# Designing a minibinder for UPF0102 protein A2103_01785

The target is UPF0102 protein A2103_01785, from Gammaproteobacteria.

Target sequence: MNAAGRERKTTYVLGREAEQAAYYFLQEQGLKPAEQNYRSPLGEIDLIMVDCDIYVFVEVRFRDESASVSGIETITATKQRRVIKTALHYLQTNRLLHKVRCRFDVIGVERNHNAFKFRWIKNAFMAK

Starting binder: DVEAVFRPIRLDDDGISLASLNPDGTITVIVLPADGRPPRARRVRPDDPEYARVRRLIDEVDRRQ

Predicted starting complex, target first:
Amino acid sequence: MNAAGRERKTTYVLGREAEQAAYYFLQEQGLKPAEQNYRSPLGEIDLIMVDCDIYVFVEVRFRDESASVSGIETITATKQRRVIKTALHYLQTNRLLHKVRCRFDVIGVERNHNAFKFRWIKNAFMAK
Amino acid sequence: DVEAVFRPIRLDDDGISLASLNPDGTITVIVLPADGRPPRARRVRPDDPEYARVRRLIDEVDRRQ
């Protein structure tokens, strides 16, 4: 097991740190936690939060500043469909389907020199 | 849209901490312990004894080459 504090640069380690920061950042903004890293046969959802009575399904997207394409907090249609199907699975499993409102948010995380810049985009995409 | 900037700092031997300076002057600190304990978050206010130390660590990250 790698000790904390080593300069770990792997995408997996940076992604885990970004997801944890997003999780607590959203709580500081008033959202209540429900689930982290929810998995279904159809996909994964990084964070599931509750904003009052609205279930918020959050995708955390990490980009290194060295990437050649501008960081768009937009995710592909294919990924959107997987997230929506996974959210439906969560709602059905927890007996919430058709009982609660929900939305889909994105947190874009950009590494800029020695820091992480977060941008929280509410209602980033919609279920059909 | 809401934005925040988090700087990795070393606050204690608790592993990696992430610090963000808020618009109101407070600092949000998220501690990610290496030993598997749950992550923690707290707000550091300007009148807290540790504020100057945390602010210096943030400034050091901002100045590093």
């Amino acid at each position: 097991m790698n000790a904390a504090g080593r300069e770990r640069k792997t995408t997996y380690v940076l992604g885990r740190e970004a997801e944890q920061a997003a999780y607590y950042f959203l709580q500081e903004q008033g959202l209540k936690p429900a689930e982290q890293n929810y998995r279904s046969p159809l996909g994964e959802i990084d964070l599931i939060m509750v904003d009052c009575d609205i279930y918020v399904f959050v995708e955390v997207r990490f980009r290194d500043e060295s990437a050649s394409v501008s960081g768009i907090e937009t995710i592909t249609a294919t990924k959107q469909r997987r997230v929506i199907k996974t959210a439906l699975h969560y709602l059905q499993t927890n007996r919430l389907l058709h009982k609660v409102r929900c939305r889909f948010d994105v947190i874009g995380v950009e590494r800029n020199h020695n820091a992480f810049k977060f941008r929280w985009i509410k209602n980033a995409f919609m279920a059909k | 849209d809401v934005e925040a900037v988090f700087r990795p700092i070393r606050l204690d031997d608790d592993g990696i901490s992430l610090a963000s300076l808020n618009p109101d002057g407070t600092i949000t600190v998220i501690v990610l312990p290496a030993d598997g304990r749950p992550p923690r978050a707290r707000r550091v206010r300007p009148d807290d004894p540790e504020y100057a130390r945390v602010r210096r660590l943030i400034d050091e990250v901002d100045r590093r080459q």

Nothing here is measured: every structure and every effect on binding is a computed prediction.

## 1. Val2→Ile and Arg7→Ala

Once Val2→Ile and Arg7→Ala are made, the binder is predicted to grip far more loosely than the starting design. In the binder's first strand, Val2 rests against target Phe25 and Trp120 and pairs with the Trp120 backbone, while Arg7 only grazes target Asn114 and Ala115. The mutant cannot be placed reliably on the target, so the cause is unclear. Both swaps are dropped.

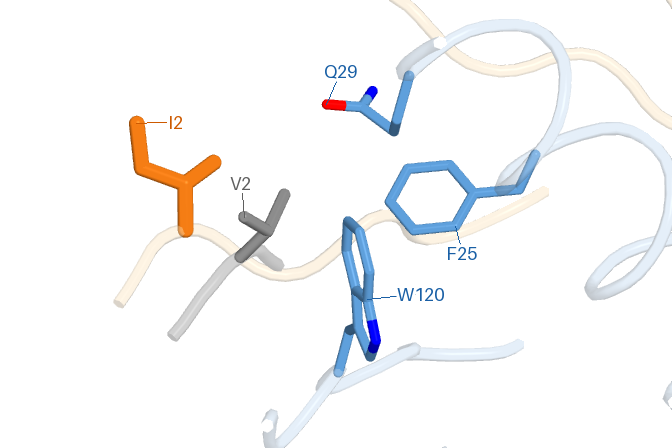
Val2→Ile overlaid on the earlier pose, with the old side chain gray, the new one orange, and target Phe25, Gln29 and Trp120 blue. Each close-up shows one of several predicted models, with close polar atoms joined by dashes; a bond that most other predictions lack is treated as absent in the text.

## 2. Ile16→Met

Predicted binding after Ile16→Met is on par with that of the starting design. In the binder's second strand, Ile16 just brushes target Glu17, whereas the longer methionine lies against Leu14 and Glu17. Binder Glu3 also gains a salt bridge to target Lys117. Added contacts need not mean added benefit, and Ile16 stays.

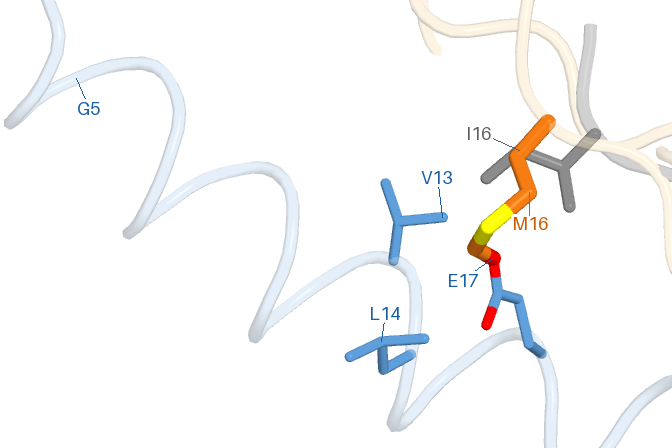
Ile16→Met with target Val13, Leu14 and Glu17.

## 3. Phe6→Leu and Leu18→Ser

Think of Phe6→Leu with Leu18→Ser as a large downgrade to predicted binding. Binder Phe6 nestles against target Phe25 and Phe118, and binder Leu18, in the second strand, meets target Phe116. No dependable bound arrangement emerges for the mutant. Shrinking one side chain and making the other small and polar probably strips hydrophobic cover from these rings. Neither swap is kept.

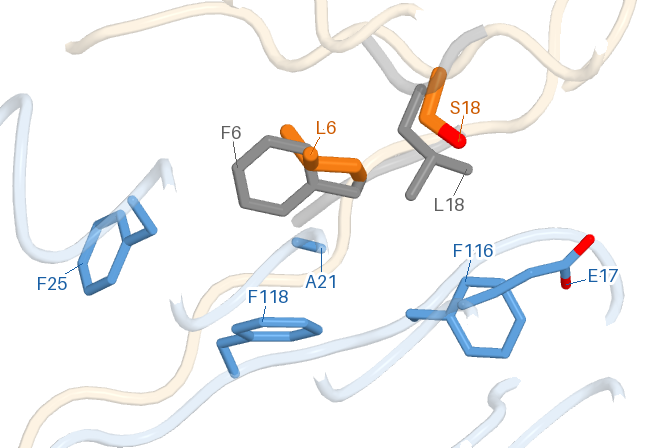
Phe6→Leu and Leu18→Ser overlaid on the earlier pose, with target Phe25, Phe116 and Phe118.

## 4. Pro8→Lys

The Pro8→Lys mutant's modelled grip is tighter than before. Proline, in the binder's first strand, touches target Asn114 but has no backbone NH to donate. Lysine keeps that contact and adds a backbone hydrogen bond with Asn114 and a salt bridge to target Glu17. Binder Val5 and Ile16 also settle against target Lys117 and Glu17, respectively. Longer strand pairing plausibly helps, though the side chain may matter too. Lys8 is carried forward.

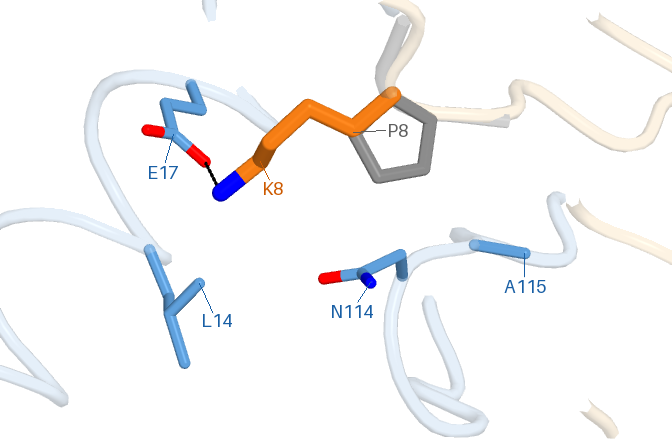
Pro8→Lys with target Glu17 and Asn114.

## 5. Leu18→Phe and Leu32→Val

Given Leu18→Phe and Leu32→Val, predicted binding drops below that of the best design so far. Binder Phe18 retains target Phe116 and reaches Glu17, which binder Ile16 lets go. In the third strand, the shorter Val32 loses leucine's contacts with target Glu17 and Gln20. Losing this hold on the target's helix may be the cost, although the swaps are not tested separately. Both leucines stay.

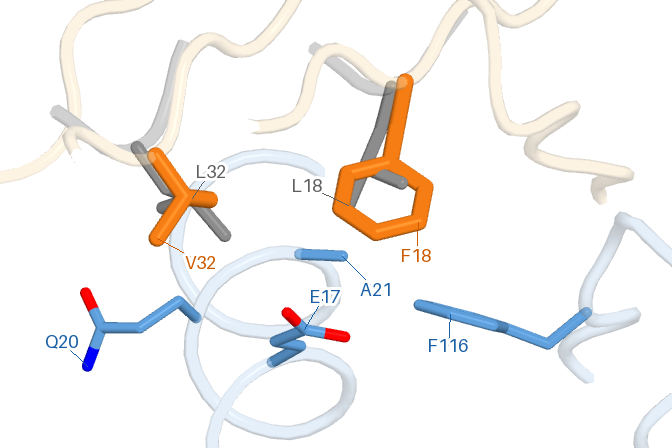
Leu18→Phe and Leu32→Val with target Glu17, Gln20 and Phe116.

## 6. Arg10→Pro and Thr28→Ser

Once Arg10→Pro and Thr28→Ser are made, the binder is expected to grip more tightly than the best design so far. Ser28, in its third strand, keeps threonine's contact with target Glu28 and adds a hydrogen bond. Binder position 10 makes no lasting contact either way, but proline may stiffen its loop.

Binder Lys8 now hydrogen-bonds to the target's Asn112 backbone, touches Phe116 and approaches the like-charged Arg111, while binder Ile16, Ile30 and Val61 shed contacts. Neither swap can claim the gain alone, and both are kept.

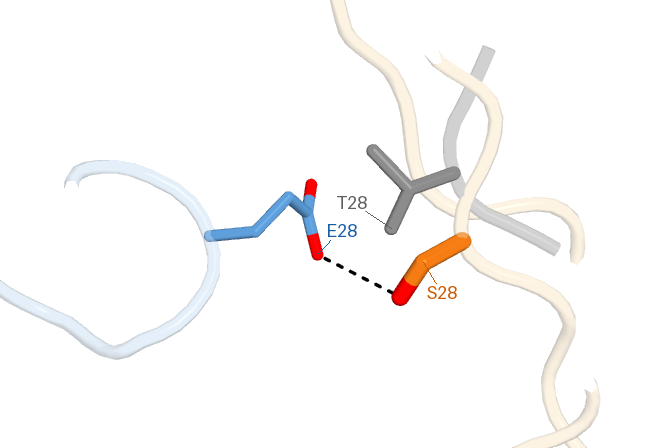
Thr28→Ser with target Glu28.

## 7. Val5→Glu and Lys8→Pro

Computed binding after Val5→Glu and Lys8→Pro is far worse than that of the best design so far. Binder Val5 leans on target Lys117, and binder Lys8 engages the target's Asn112–Asn114 stretch. The mutant has no trustworthy placement. Proline presumably undoes the earlier gain at position 8, but the starting design tolerates it, so Glu5 or the intervening swaps may contribute. The pair is discarded.

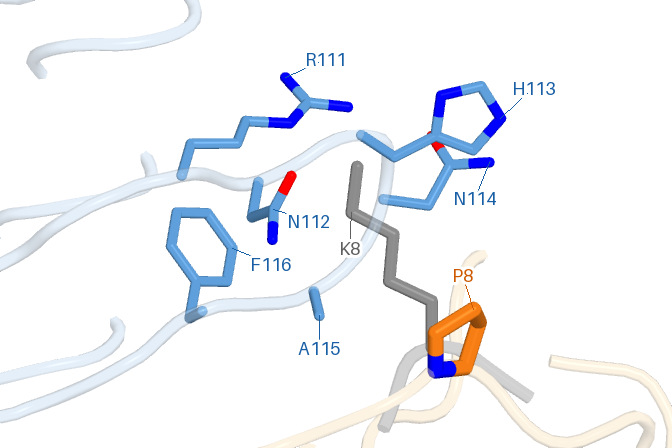
Lys8→Pro with target Arg111 through Phe116.

## 8. Asp1→Tyr and Ala4→Tyr

Think of Asp1→Tyr with Ala4→Tyr as a steep downgrade to expected binding. At the binder's tip, Tyr1 touches target Arg119 and Ile121 but forfeits aspartate's salt bridge to Arg119. Binder Tyr4 keeps alanine's contact with target Phe25 and backbone bond with Phe118, and reaches Gln29, while binder Val2 loses its packing against target Trp120. Lost charge pairing or added bulk could be responsible. Neither swap survives.

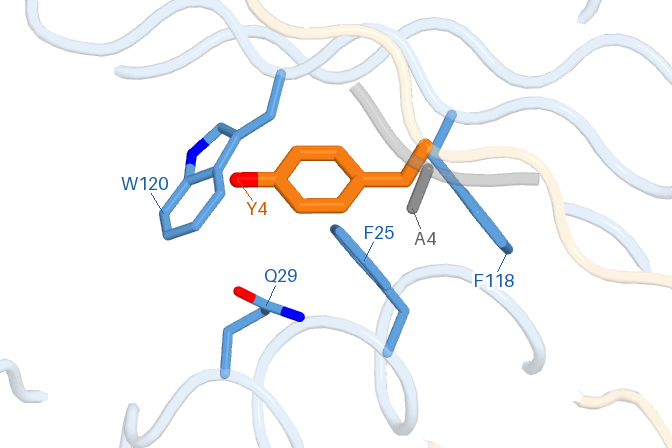
Ala4→Tyr with target Phe25, Gln29, Phe118 and Trp120.

## 9. Val2→Leu and Glu3→Arg

With Val2→Leu and Glu3→Arg, the mutant's predicted grip is far looser than before. Binder Leu2 holds on to target Trp120 and adds Phe25. Binder Arg3, however, replaces a salt bridge to target Arg119 with a positive charge beside it. Repulsion is a likely cause, though leucine is not cleared. Both swaps are set aside.

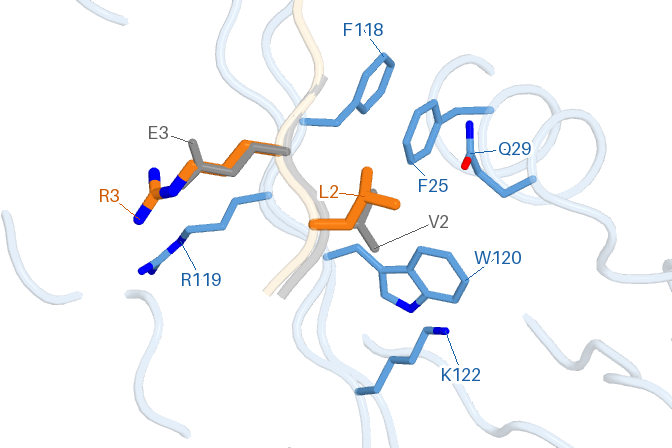
Val2→Leu and Glu3→Arg with target Phe25, Arg119 and Trp120.

## 10. Ile16→Leu and Arg42→Tyr

Given Ile16→Leu and Arg42→Tyr, modelled binding rises. Binder Leu16 sits against target Phe116, as isoleucine does by this stage. Position 42, in the binder's fourth strand, has no stable target contact before or after, and binder Pro39 loses touch with target Gln20. The contacts do not explain the gain. Both swaps are carried forward.

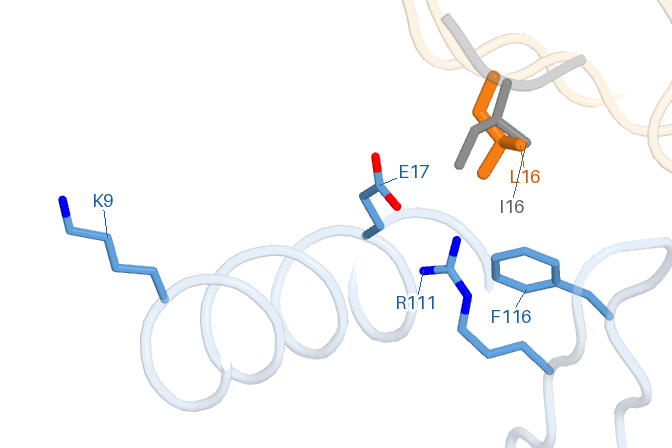
Ile16→Leu with target Glu17, Arg111 and Phe116.

## 11. Glu3→Val and Val54→Ile

Once Glu3→Val and Val54→Ile are made, the binder is predicted to hold on more tightly than the best design so far. Binder Val3 gives up the salt bridge to target Arg119 and only skims Lys117, Phe118 and Arg119. Position 54, in the binder's helix, stays off the interface. Valine's preference for strands or better internal packing by isoleucine might help, but the contacts offer no answer. Both are kept.

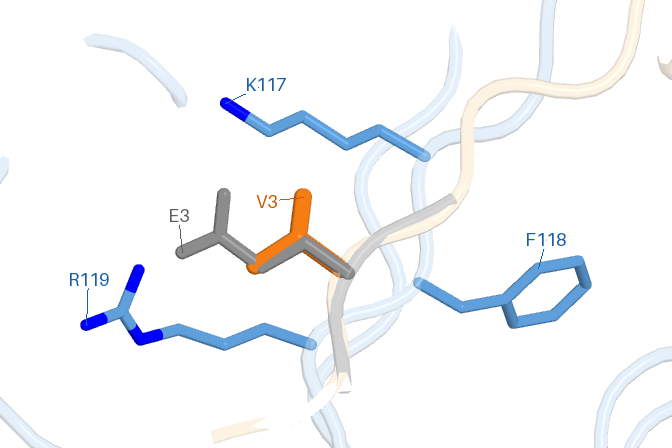
Glu3→Val with target Lys117, Phe118 and Arg119.

## 12. Val2→His

Expected binding after Val2→His is level with that of the best design so far. Histidine preserves valine's packing and backbone bond with target Trp120, touches Phe25 and hydrogen-bonds to Gln29. The site apparently has room for a larger side chain, though the cost of drawing a polar ring out of water may offset the new contacts. Val2 stays.

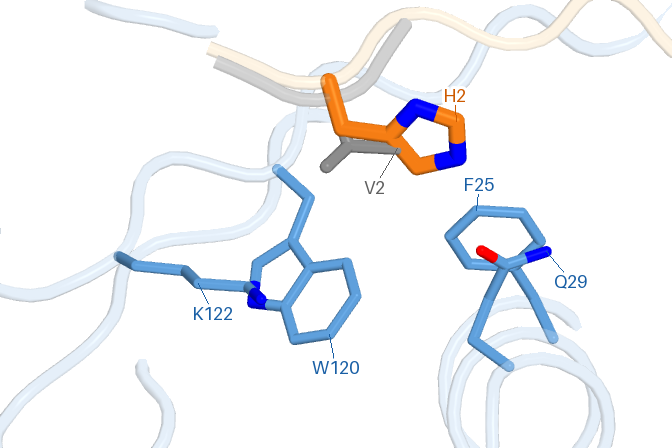
Val2→His with target Phe25, Gln29 and Trp120.

## 13. Leu18→Phe and Leu32→Phe

Think of Leu18→Phe with Leu32→Phe as a major downgrade to computed binding. Binder Phe18 keeps target Phe116 and adds Ala115. Binder Phe32 keeps target Ala21 but trades Gln20 for Glu17 and Phe116. Meanwhile, binder Lys8 loses its hold on target Asn112 and His113. The new rings may crowd the area around Phe116 and disturb these loop contacts. The leucines remain.

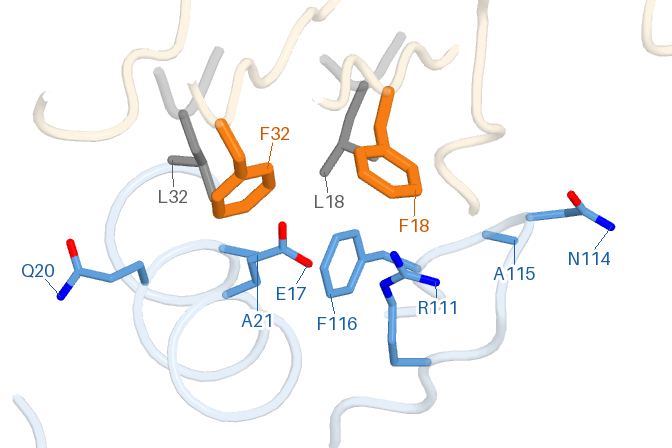
Leu18→Phe and Leu32→Phe with target Glu17, Ala21, Ala115 and Phe116.

## 14. Lys8→Arg and Pro39→Ile

With Lys8→Arg and Pro39→Ile, the mutant's modelled grip is much looser than before. Arginine keeps the charge and the contacts with target Asn114, but loses Asn112, His113 and Phe116. In a binder loop, Ile39 keeps target Tyr24 and adds Gln20, while binder Leu32 and Ala41 slip off target Ala21 and Glu28, respectively. Lysine's fit, proline's rigidity or both may matter. Neither swap is adopted.

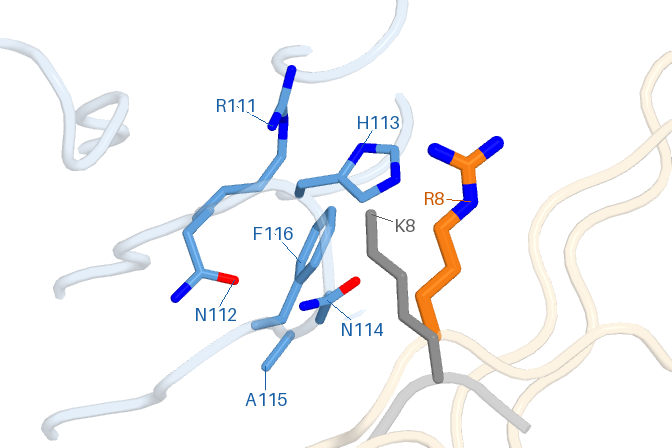
Lys8→Arg with target Arg111 through Phe116.

## 15. Phe6→Ser and Ser28→Asn

Given Phe6→Ser and Ser28→Asn, predicted binding drops sharply. Binder Ser6 still pairs with the target's Phe116 backbone and touches Phe118, but no longer reaches Phe25. Binder Asn28 touches target Glu28 without serine's hydrogen bond, and binder Ile30, Leu32 and Ala41 lose helix contacts. Backbone pairing alone seems insufficient, though the blame cannot be divided. Both swaps are dropped.

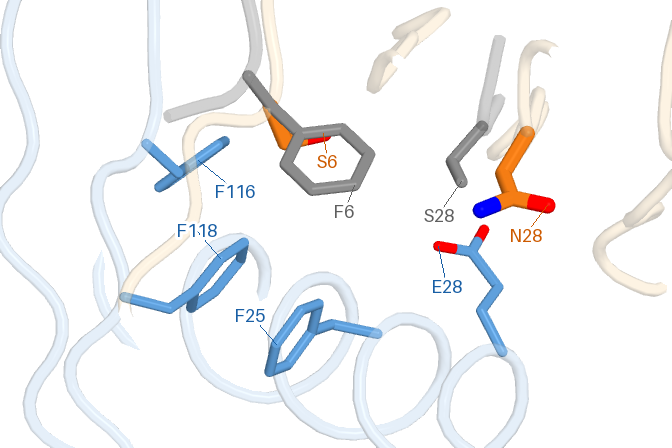
Phe6→Ser and Ser28→Asn with target Phe25, Glu28, Phe116 and Phe118.

## 16. Lys8→Glu and Val61→Thr

Once Lys8→Glu and Val61→Thr are made, the binder is expected to grip more loosely than the best design so far. Binder Glu8 gains a salt bridge to target Arg111 and retains Asn114, but loses Asn112, His113 and Phe116. In the binder's helix, Thr61 only grazes target Asn114, where valine sits against it. Binder Asp1 also loses its bridge to target Arg119. These losses appear to outweigh the new charge pair, and neither swap is kept.

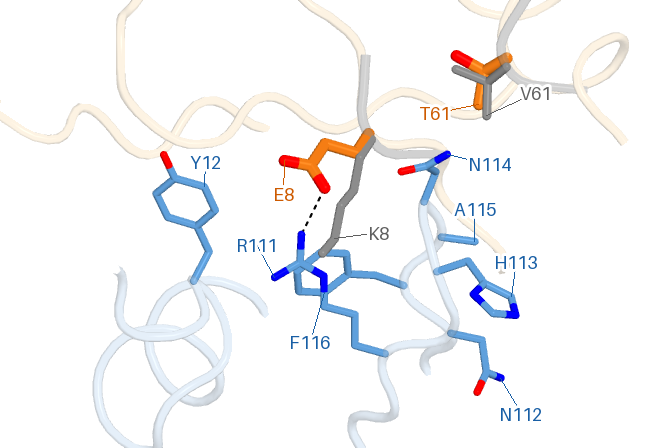
Lys8→Glu and Val61→Thr with target Arg111 through Phe116.

## The final design

The best design overall comes from mutant 11 and is predicted to bind far better than the start. It carries Glu3→Val, Pro8→Lys, Arg10→Pro, Ile16→Leu, Thr28→Ser, Arg42→Tyr and Val54→Ile.

Final binder: DVVAVFRKIPLDDDGLSLASLNPDGTISVIVLPADGRPPRAYRVRPDDPEYARIRRLIDEVDRRQ

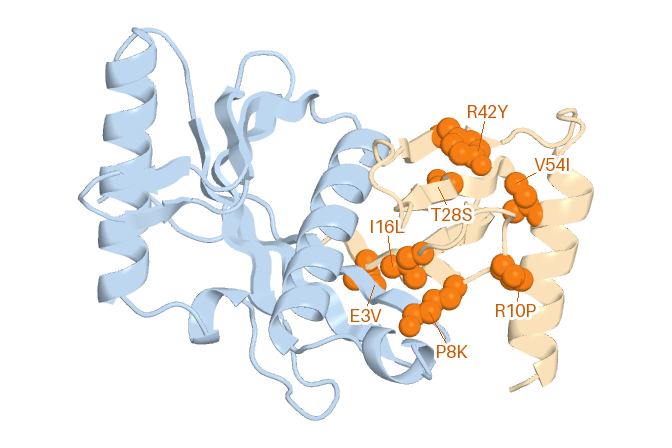
The final complex, with the target pale blue, the binder pale orange and the side chains that differ from the start as orange spheres.

## What this target wants

The predictions favor a binder strand whose positions 2, 4, 6 and 8 pair with the backbone of target Trp120, Phe118, Phe116 and Asn114. Along it, they favor Asp1 facing target Arg119, valine or histidine at 2, valines at 3 and 5, a small Ala4, and an aromatic Phe6 against target Phe25 and Phe118. Binder Lys8, lying along the target's loop, is the only gain traced to a single swap.

Elsewhere, the favored binder places medium-sized hydrophobic side chains on the target: Leu16 and Leu18 on its Phe116, and Leu32 on its Gln20 and Ala21. Binder Ile30, Pro39 and Ala41 cover target Tyr24, while binder Ser28 and Arg43 offer target Glu28 a hydrogen bond and a salt bridge.

With the caution that the evidence comes mostly from paired swaps, the predictions argue against a positive charge at binder position 3, tyrosines at 1 and 4, loss of the ring at 6, and replacing Lys8, Leu18 or Leu32.